The target is a STAS-like domain-containing protein from Rhodanobacteraceae. Its site is a largely hydrophobic surface, rich in phenylalanine and proline, that draws on helices, strands and loops and includes a few charged side chains.

Target sequence: MTSNFTINIAQDFSDVPSGRFPEDGPFNGQLFRERFLVPVLKRSEVVDVVLDNAEGYGSSFLEEAFAGLVRVNHFKKDFLKKHLHLMAKTVVARHYKSVIEGLIEKAKPDSSVTSQSRSE

The starting design is a helical minibinder of 69 residues: QHFFSPEMEEVLKIFENALKSKGMKPRKRKYIIKRLKEEIEELEKEDGDSPPSHIRLVKFYKELVRENQ

Computed backbone of the complex, before any changes:
């Protein structure tokens, strides 16, 4: 079992992460995804993300940071289940964990070079 | 100047724009940016564009903002 890199969002990033892109503010979802999560995941390493003790998470932040892993970076959902560990102890943090898991499950790659619109 | 990775330059620009949006006076903004550049310089010598380096940079930014409000 390898040692995991741990990111505590409230402590290591922001206790009020919000917004999607840099234009929305410094503690946005794109920054968190690209600078904190992707480098670990690209090495096929495990990242533990602690959700506890934030004042709150903006919905655009969560979608960009986590669903963006599938939508933008094309990580497979099964890969993320094994390498992205959401740690939540409080009731509020567990709620956000459930929200993030749902966002990841619904996400689709934004690759549409070959139209598959007629697949169903 | 010429020793920052594109990734660190983008983070620095994000922080500079955030300071402008807060209405921080130009002198304070310039001082904070100078200190951030010095920290990036040290991080680039070690492990540059890595999650530990970005965590350190974010924490340093927050300290500088708090100290210079």
């Amino acid at each position: 079992m390898t040692s995991n890199f741990t990111i505590n969002i409230a402590q290591d990033f922001s206790d009020v992460p919000s917004g999607r892109f840099p234009e929305d503010g410094p503690f946005n979802g794109q920054l968190f995804r690209e600078r904190f999560l992707v480098p670990v995941l690209k090495r096929s390493e495990v990242v533990d993300v602690v959700l506890d003790n934030a004042e709150g998470y903006g919905s655009s932040f969560l979608e960009e940071a986590f669903a963006g892993l599938v939508r933008v970076n094309h990580f497979k959902k099964d890969f993320l289940k094994k390498h992205l560990h959401l740690m939540a102890k409080t009731v509020v943090a567990r709620h956000y964990k459930s929200v993030i898991e749902g966002l990841i499950e619904k996400a689709k790659p934004d690759s549409s070079v070959t139209s598959q619109s007629r697949s169903e | 100047q010429h020793f920052f990775s594109p990734e660190m330059e983008e983070v620095l620009k994000i922080f500079e724009n955030a300071l402008k949006s807060k209405g921080m006076k130009p002198r304070k903004r310039k001082y904070i940016i100078k200190r951030l550049k010095e920290e990036i310089e040290e991080l680039e010598k070690e492990d540059g564009d890595s999650p530990p380096s970005h965590i350190r940079l974010v924490k340093f930014y927050k300290e500088l903002v708090r100290e210079n409000q």

All structures here are generated by a model, and every effect on binding is predicted from those interfaces, not measured.

At the start, binder helix 3 lies across target F5, F13, F27 and F36 and makes a salt bridge with target D12. Helix 1 meets target P22, P26 and R35, and the binder's loop residue D49 also pairs with that arginine. Each design below is made from, and compared with, the current lead, which is initially this starting sequence.

K59->R/Y61->M ranks far worse. In the current lead, binder K59 makes the salt bridge with target D12, and Y61 rests against target F27. The model cannot place the variant reliably, so its contacts are unknown. Arginine keeps the positive charge in a different shape, while methionine gives up an aromatic ring beside a phenylalanine. Either could be responsible.

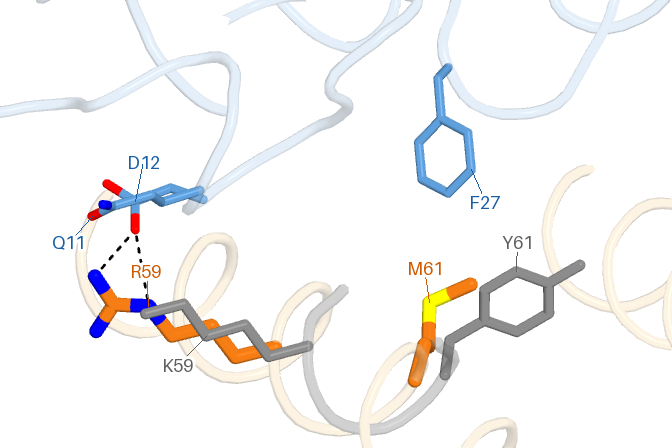
K59->R/Y61->M, with the old side chains in gray, the new ones in orange, and target Q11, D12 and F27 in blue. These views use one predicted model apiece and draw its polar contacts as dashes; the text follows the consensus of the predictions, so the two can differ.

E7->T/P52->D is a large predicted loss. Binder E7 lies against target R35 and P52 against target F5, but no dependable complex emerges once they are replaced. Threonine withdraws a negative charge from beside the arginine, and aspartate brings one to a nonpolar ring, so both are plausible mismatches.

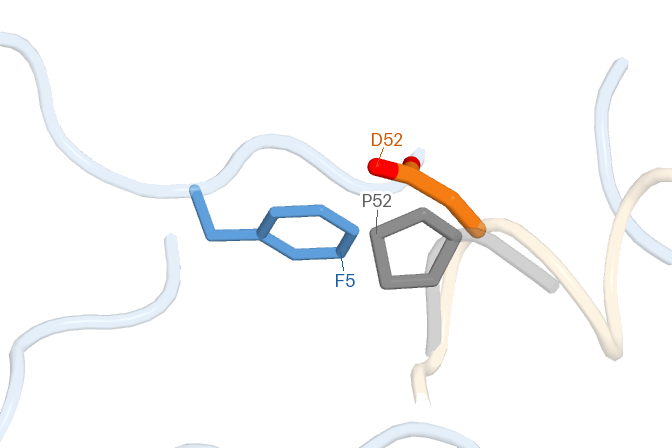
Binder P52->D beside target F5.

With V11->I/K59->L, the design is much less likely to bind, by the model, and its placement is uncertain. Binder V11 originally touches target R35, and isoleucine adds only a little bulk there. Leucine cannot keep the salt bridge from K59 to target D12, which is the more obvious chemical cost, although the two effects are not separated.

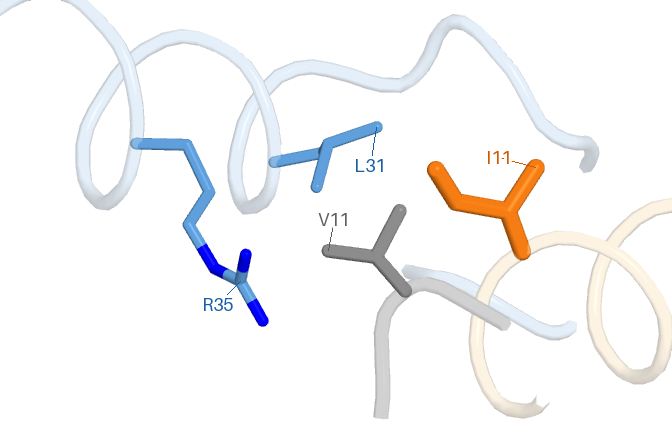
Binder V11->I with target L31 and R35.

A18->S/H54->F is a predicted gain and becomes the current lead. Binder S18 sits against target P26 as alanine did, and F54 takes over the histidine's contacts with target R35 and F36. Elsewhere, the salt bridge between binder D49 and target R35 disappears. A nonpolar ring may suit the target's phenylalanine and the aliphatic stem of its arginine better than histidine does, but the gain belongs to the pair, and both replacements are carried forward.

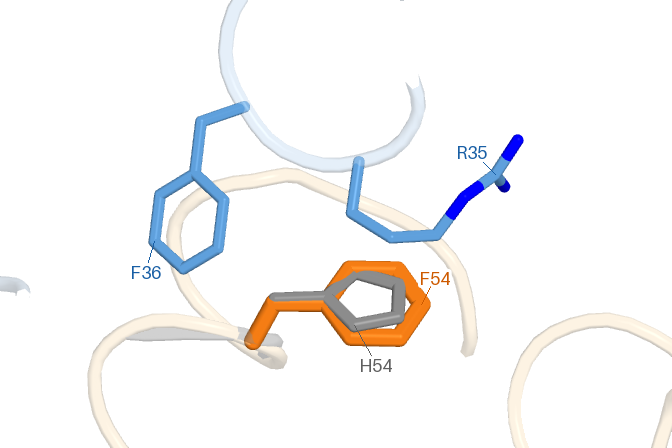
Binder H54->F next to target R35 and F36.

P51->Q/I55->P is predicted to be very harmful. In helix 3, P51 covers target F5, F36 and P39, while I55 meets target F5, D12 and F36. The variant has no trustworthy binding position. Glutamine brings a polar amide to a hydrophobic patch, and a proline further into the helix removes a backbone hydrogen bond, so both packing and helix shape may suffer.

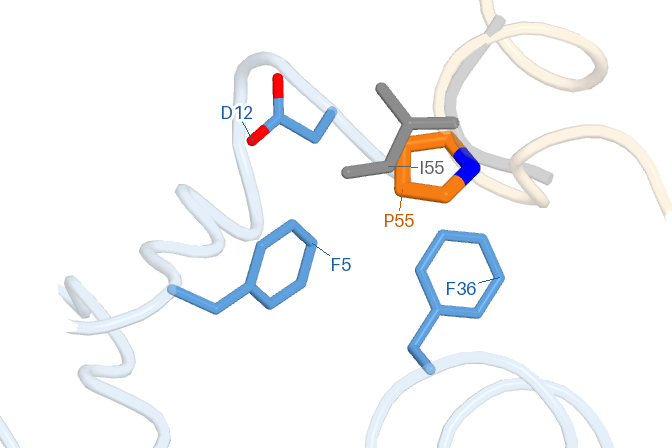
Binder I55->P, laid onto the earlier design's pose, with target F5, D12 and F36.

E7->T/K62->M makes a much poorer predicted binder, which the model cannot dock with confidence. Binder K62 donates a hydrogen bond to the backbone of target F13 and lies along target F27. Methionine could imitate that packing but has no donor group. Shortening binder E7 beside target R35 may also contribute.

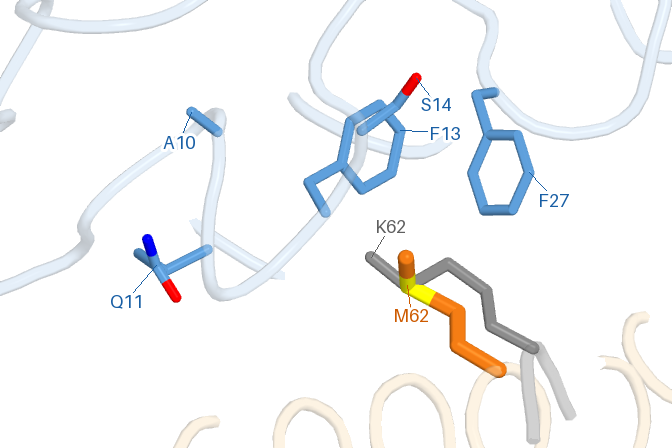
Binder K62->M among target A10, Q11, F13, S14 and F27.

P51->G/P52->F/V58->K ranks far below the current lead. Both binder prolines touch target F5 at the start of helix 3, and V58 sits against target F13 and F36. No reliable structure shows what the new residues do. Glycine would remove packing surface and loosen the backbone, phenylalanine needs more room than proline, and lysine would put a charge among aromatic rings.

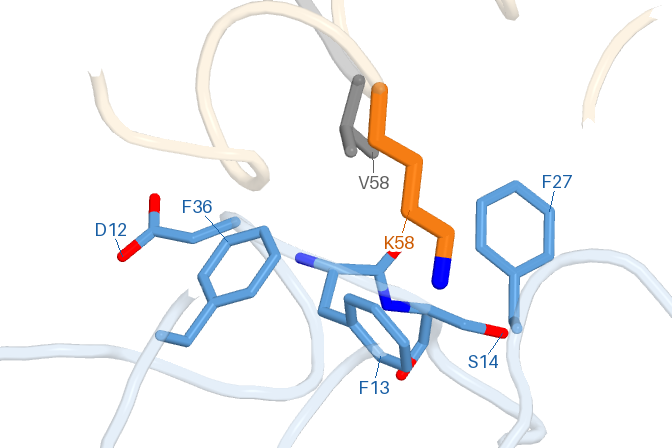
Binder V58->K, overlaid on the earlier design's pose, near target F13, F27 and F36.

For E7->R/K62->Y, the prediction is a large loss, with no settled arrangement of the two chains. Arginine at binder position 7 would face the like charge of target R35. Tyrosine at 62 can donate a hydrogen bond, but its rigid ring may not reach the backbone of target F13 the way a flexible lysine does.

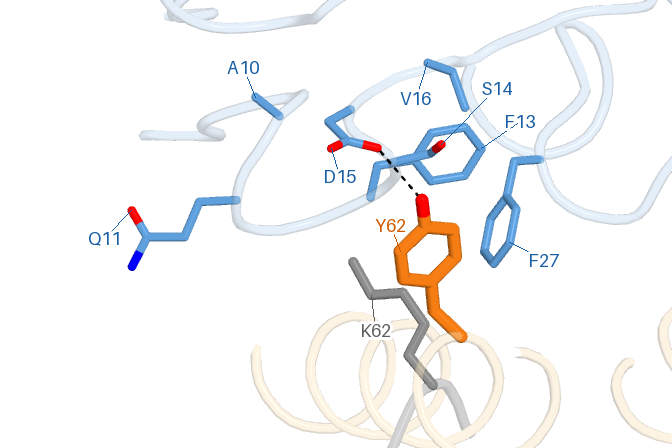
Binder K62->Y with nearby target residues, including Q11, F13, S14 and F27.

F15->I/P51->N/K59->G is far less likely to bind, by the model. It alters separate parts of the interface: binder F15 on target P26, binder P51 on target F5, F36 and P39, and the salt bridge from binder K59 to target D12. The resulting complex is too uncertain to show which change matters most.

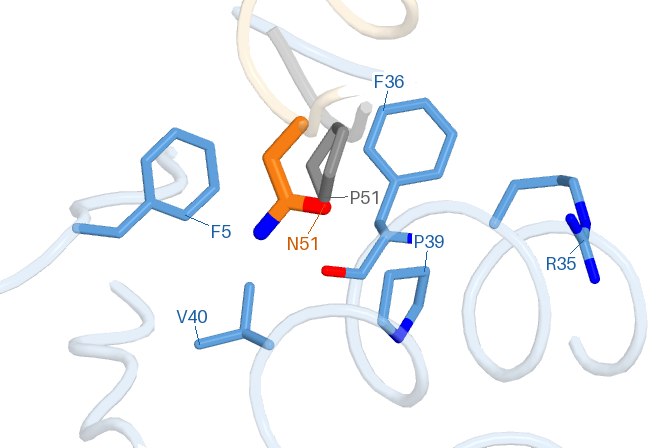
Binder P51->N, set on the earlier design's pose, with target F5, F36, P39 and V40.

K62->R alone is predicted to be harmless, ranking about level with the current lead. Arginine keeps the lysine's hydrogen bond to the backbone of target F13 and its contact with target F27. It also bonds to the backbone of target A10 and Q11 and packs against F13. These added contacts bring no clear advantage, and the current lead keeps its lysine.

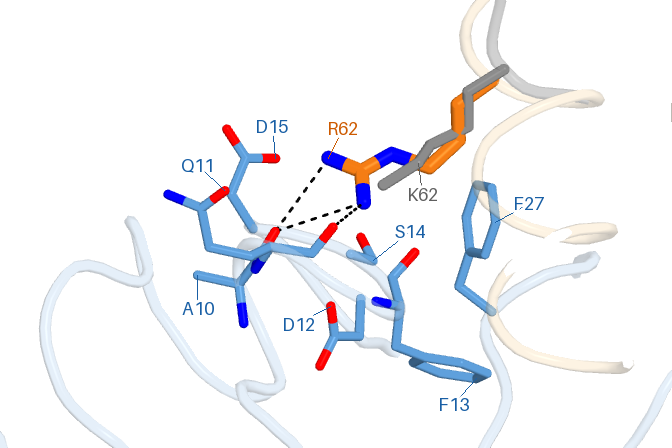
Binder K62->R beside target A10, Q11, F13 and F27.

M8->F/D49->N/K62->R ranks better, and all three replacements pass into the current lead. Binder R62 again reaches the backbone of target A10, Q11 and F13. Position 8 in helix 1 has no persistent target contact before or after, and loop residue N49 only grazes target R35, where D49 had no lasting contact. Since arginine alone made little difference, the gain presumably involves the other replacements or the combination. The contacts do not explain it.

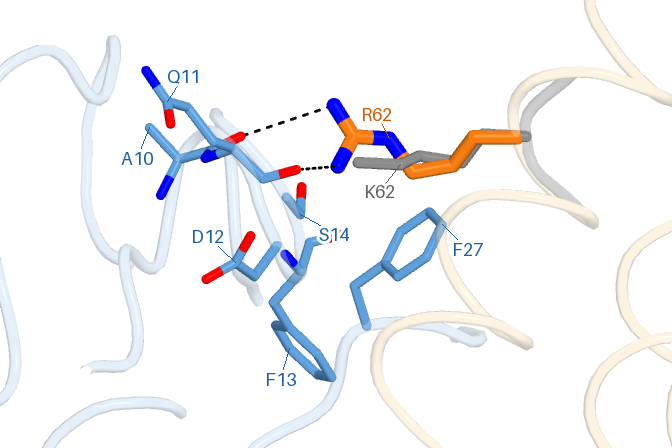
Binder K62->R with target A10, Q11, D12, F13, S14 and F27.

V11->S/F54->D is a large predicted loss, and the binder adopts a different pose. Binder V11 only brushes target L31 in the current lead, whereas S11 makes faint contact with target S18, D24, G25 and P26. Binder D54 skims target L31 and R35, without the packing that F54 has on R35 and F36. Replacing hydrophobic side chains with small polar ones probably unseats the binder, even with an arginine near the new aspartate.

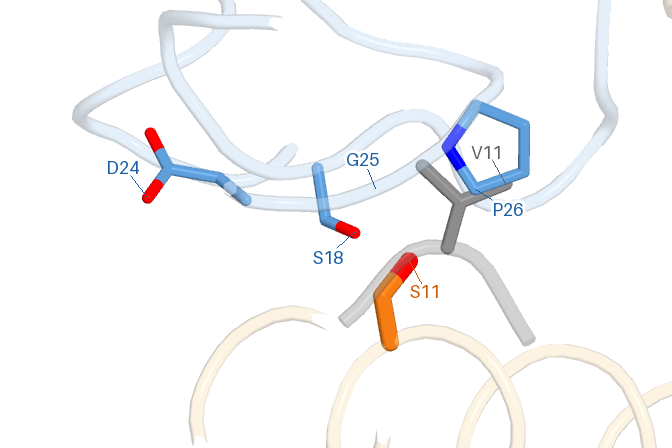
Binder V11->S, with the old binder laid onto the new pose, near target S18, D24, G25 and P26.

E10->Q/I14->V/I55->L ranks far worse, conservative as it looks. Binder position 10 loses a marginal contact with target Q30, and V14 still meets target P22 and P26. L55 keeps the isoleucine's partners, target F5, D12 and F36, and adds target I7. Nothing in these contacts accounts for so large a drop, though exact side-chain shape may matter.

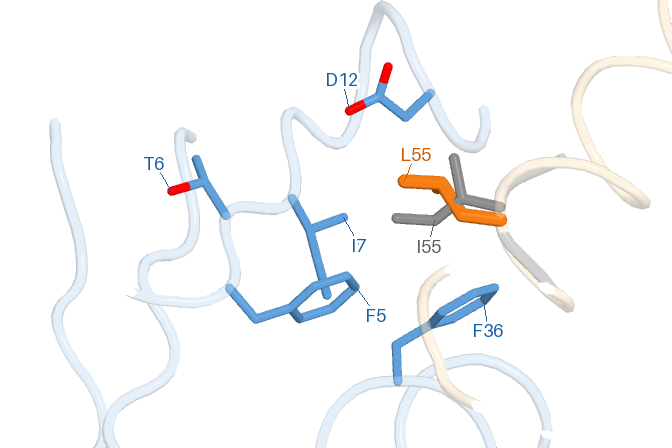
Binder I55->L among target F5, I7, D12 and F36.

F15->D/F54->Y/R62->I is predicted to be strongly harmful, and the model finds no convincing way to seat it. Aspartate puts a charge where the ring of binder F15 meets target P26, and tyrosine adds a hydroxyl near target R35 and F36. Isoleucine cannot supply the hydrogen bonds that the side chain of R62 makes to the target backbone. Any of these could contribute.

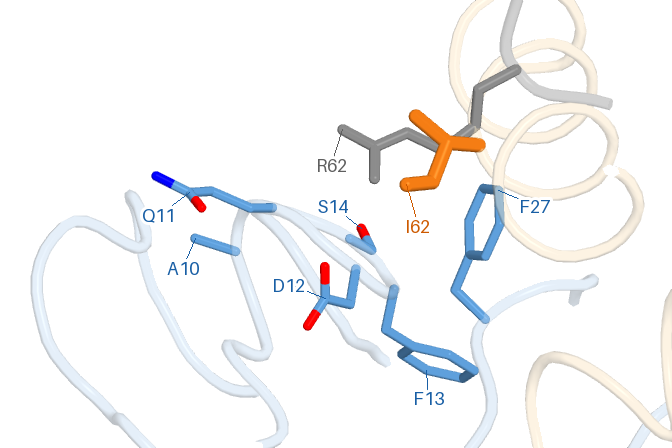
Binder R62->I, placed on the earlier design's pose, with target A10, Q11, F13 and F27.

F15->K/I55->F/R62->Y gives a far poorer predicted binder whose position on the target is unresolved. The binder loses its aromatic ring against target P26 and its arginine against the backbone of target A10, Q11 and F13. Phenylalanine at 55 remains hydrophobic but may be too bulky beside target F5 and F36.

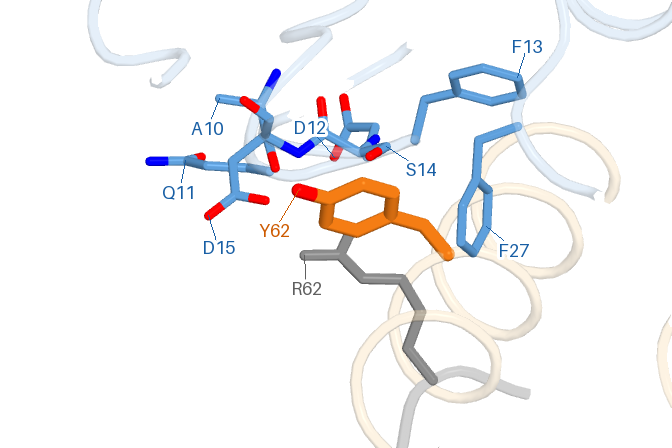
Binder R62->Y, superposed on the earlier design's pose, near target A10, Q11, F13 and F27.

S18->M/F54->Y brings a large predicted loss. Binder M18 keeps the serine's contact with target P26 and extends to G25, while Y54 lies against target R35 and F36 as phenylalanine did. With the partners preserved, the cause is not evident. Methionine may crowd the target loop, or the tyrosine hydroxyl may be poorly accommodated.

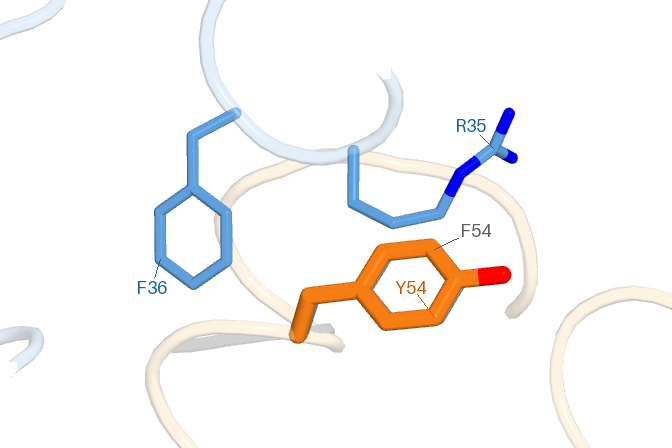
Binder F54->Y against target R35 and F36.

F54->Y on its own ranks worse. The ring still contacts target R35 and F36, so the added hydroxyl is the likely cost. A preference for a wholly nonpolar ring would also fit the designs with histidine or aspartate here. The loss is smaller than with S18->M included, suggesting that methionine does harm of its own, at least alongside Y54.

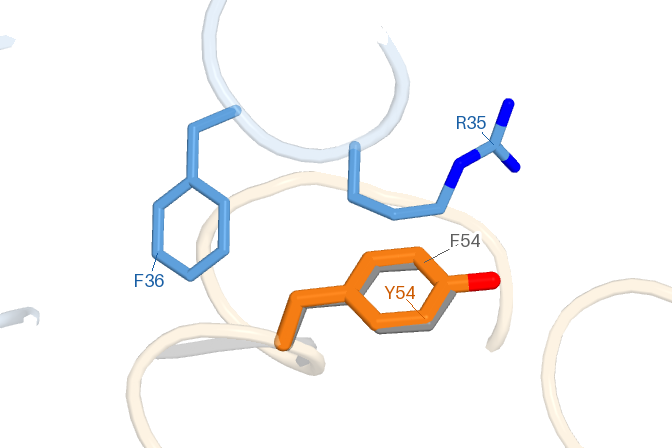
The F54->Y replacement in the binder, with target R35 and F36.

E7->P/K28->M/R35->K is much less likely to bind, by the model. Binder E7 packs against target R35, which P7 hardly reaches, and proline may also disturb helix 1. K28 and the binder's own R35 lie in helix 2 and have no stable target contact before or after. They could still act through the binder's fold, so proline cannot take all the blame.

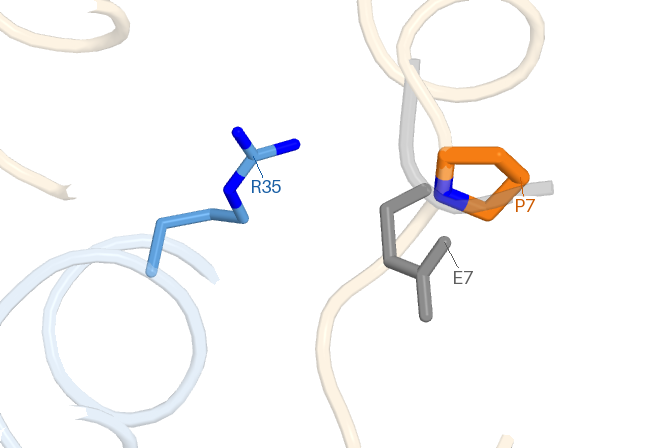
Binder E7->P near target R35.

D47->F is predicted to be helpful and joins the current lead. This helix 2 position makes no sustained contact with the target as either aspartate or phenylalanine, so the interface offers no direct explanation. The replacement might influence how the nearby loop and helix 3 are held, but that is conjecture.

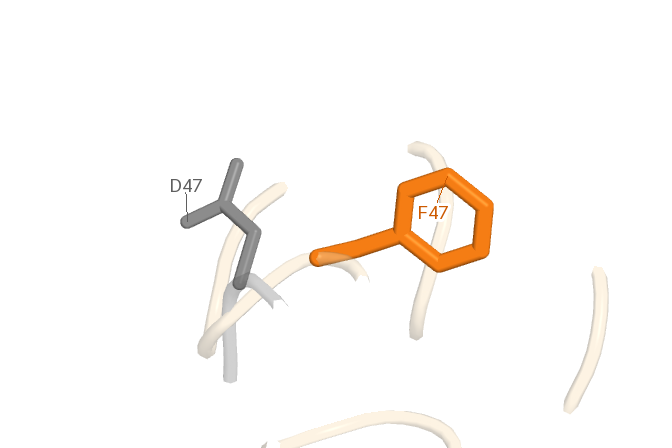
Binder D47->F, with no target residue close enough to be drawn.

The best design overall carries M8->F/A18->S/D47->F/D49->N/H54->F/K62->R. It ranks far better than the start, and its interface is predicted with confidence.

Final sequence: QHFFSPEFEEVLKIFENSLKSKGMKPRKRKYIIKRLKEEIEELEKEFGNSPPSFIRLVKFYRELVRENQ

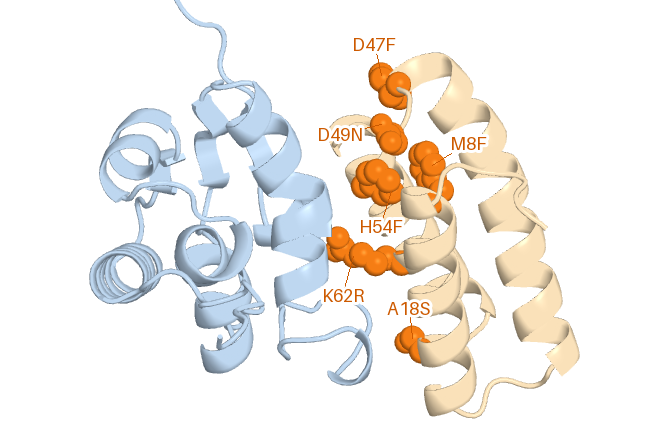
The whole final complex, with the target in pale blue, the binder in pale orange and the side chains that differ from the start as orange spheres.

Against this target, the predictions favor a helix 3 that lays closely fitting hydrophobic side chains over the phenylalanine patch. Binder P51, P52, I55 and V58 together cover target F5, F13, F27, F36 and P39, and Y61 adds a ring against target F27. At binder position 54, facing target R35 and F36, phenylalanine is favored over tyrosine in a direct comparison. The polar contacts come from binder K59, paired with target D12, and from a long, positively charged hydrogen-bond donor at 62, where lysine and arginine rank about equally. On helix 1, the favored designs keep hydrophobic I14 and F15 and a small residue at 18 around target P26, with E7 beside target R35.

The predictions disfavor charged or polar replacements at the hydrophobic positions, new prolines within helices, and loss of the positive side chains at 59 and 62, although most of that evidence comes from designs with several replacements. Extra contacts do not by themselves make a better predicted binder, and a position with no steady contact, such as binder 47, can still yield a predicted gain.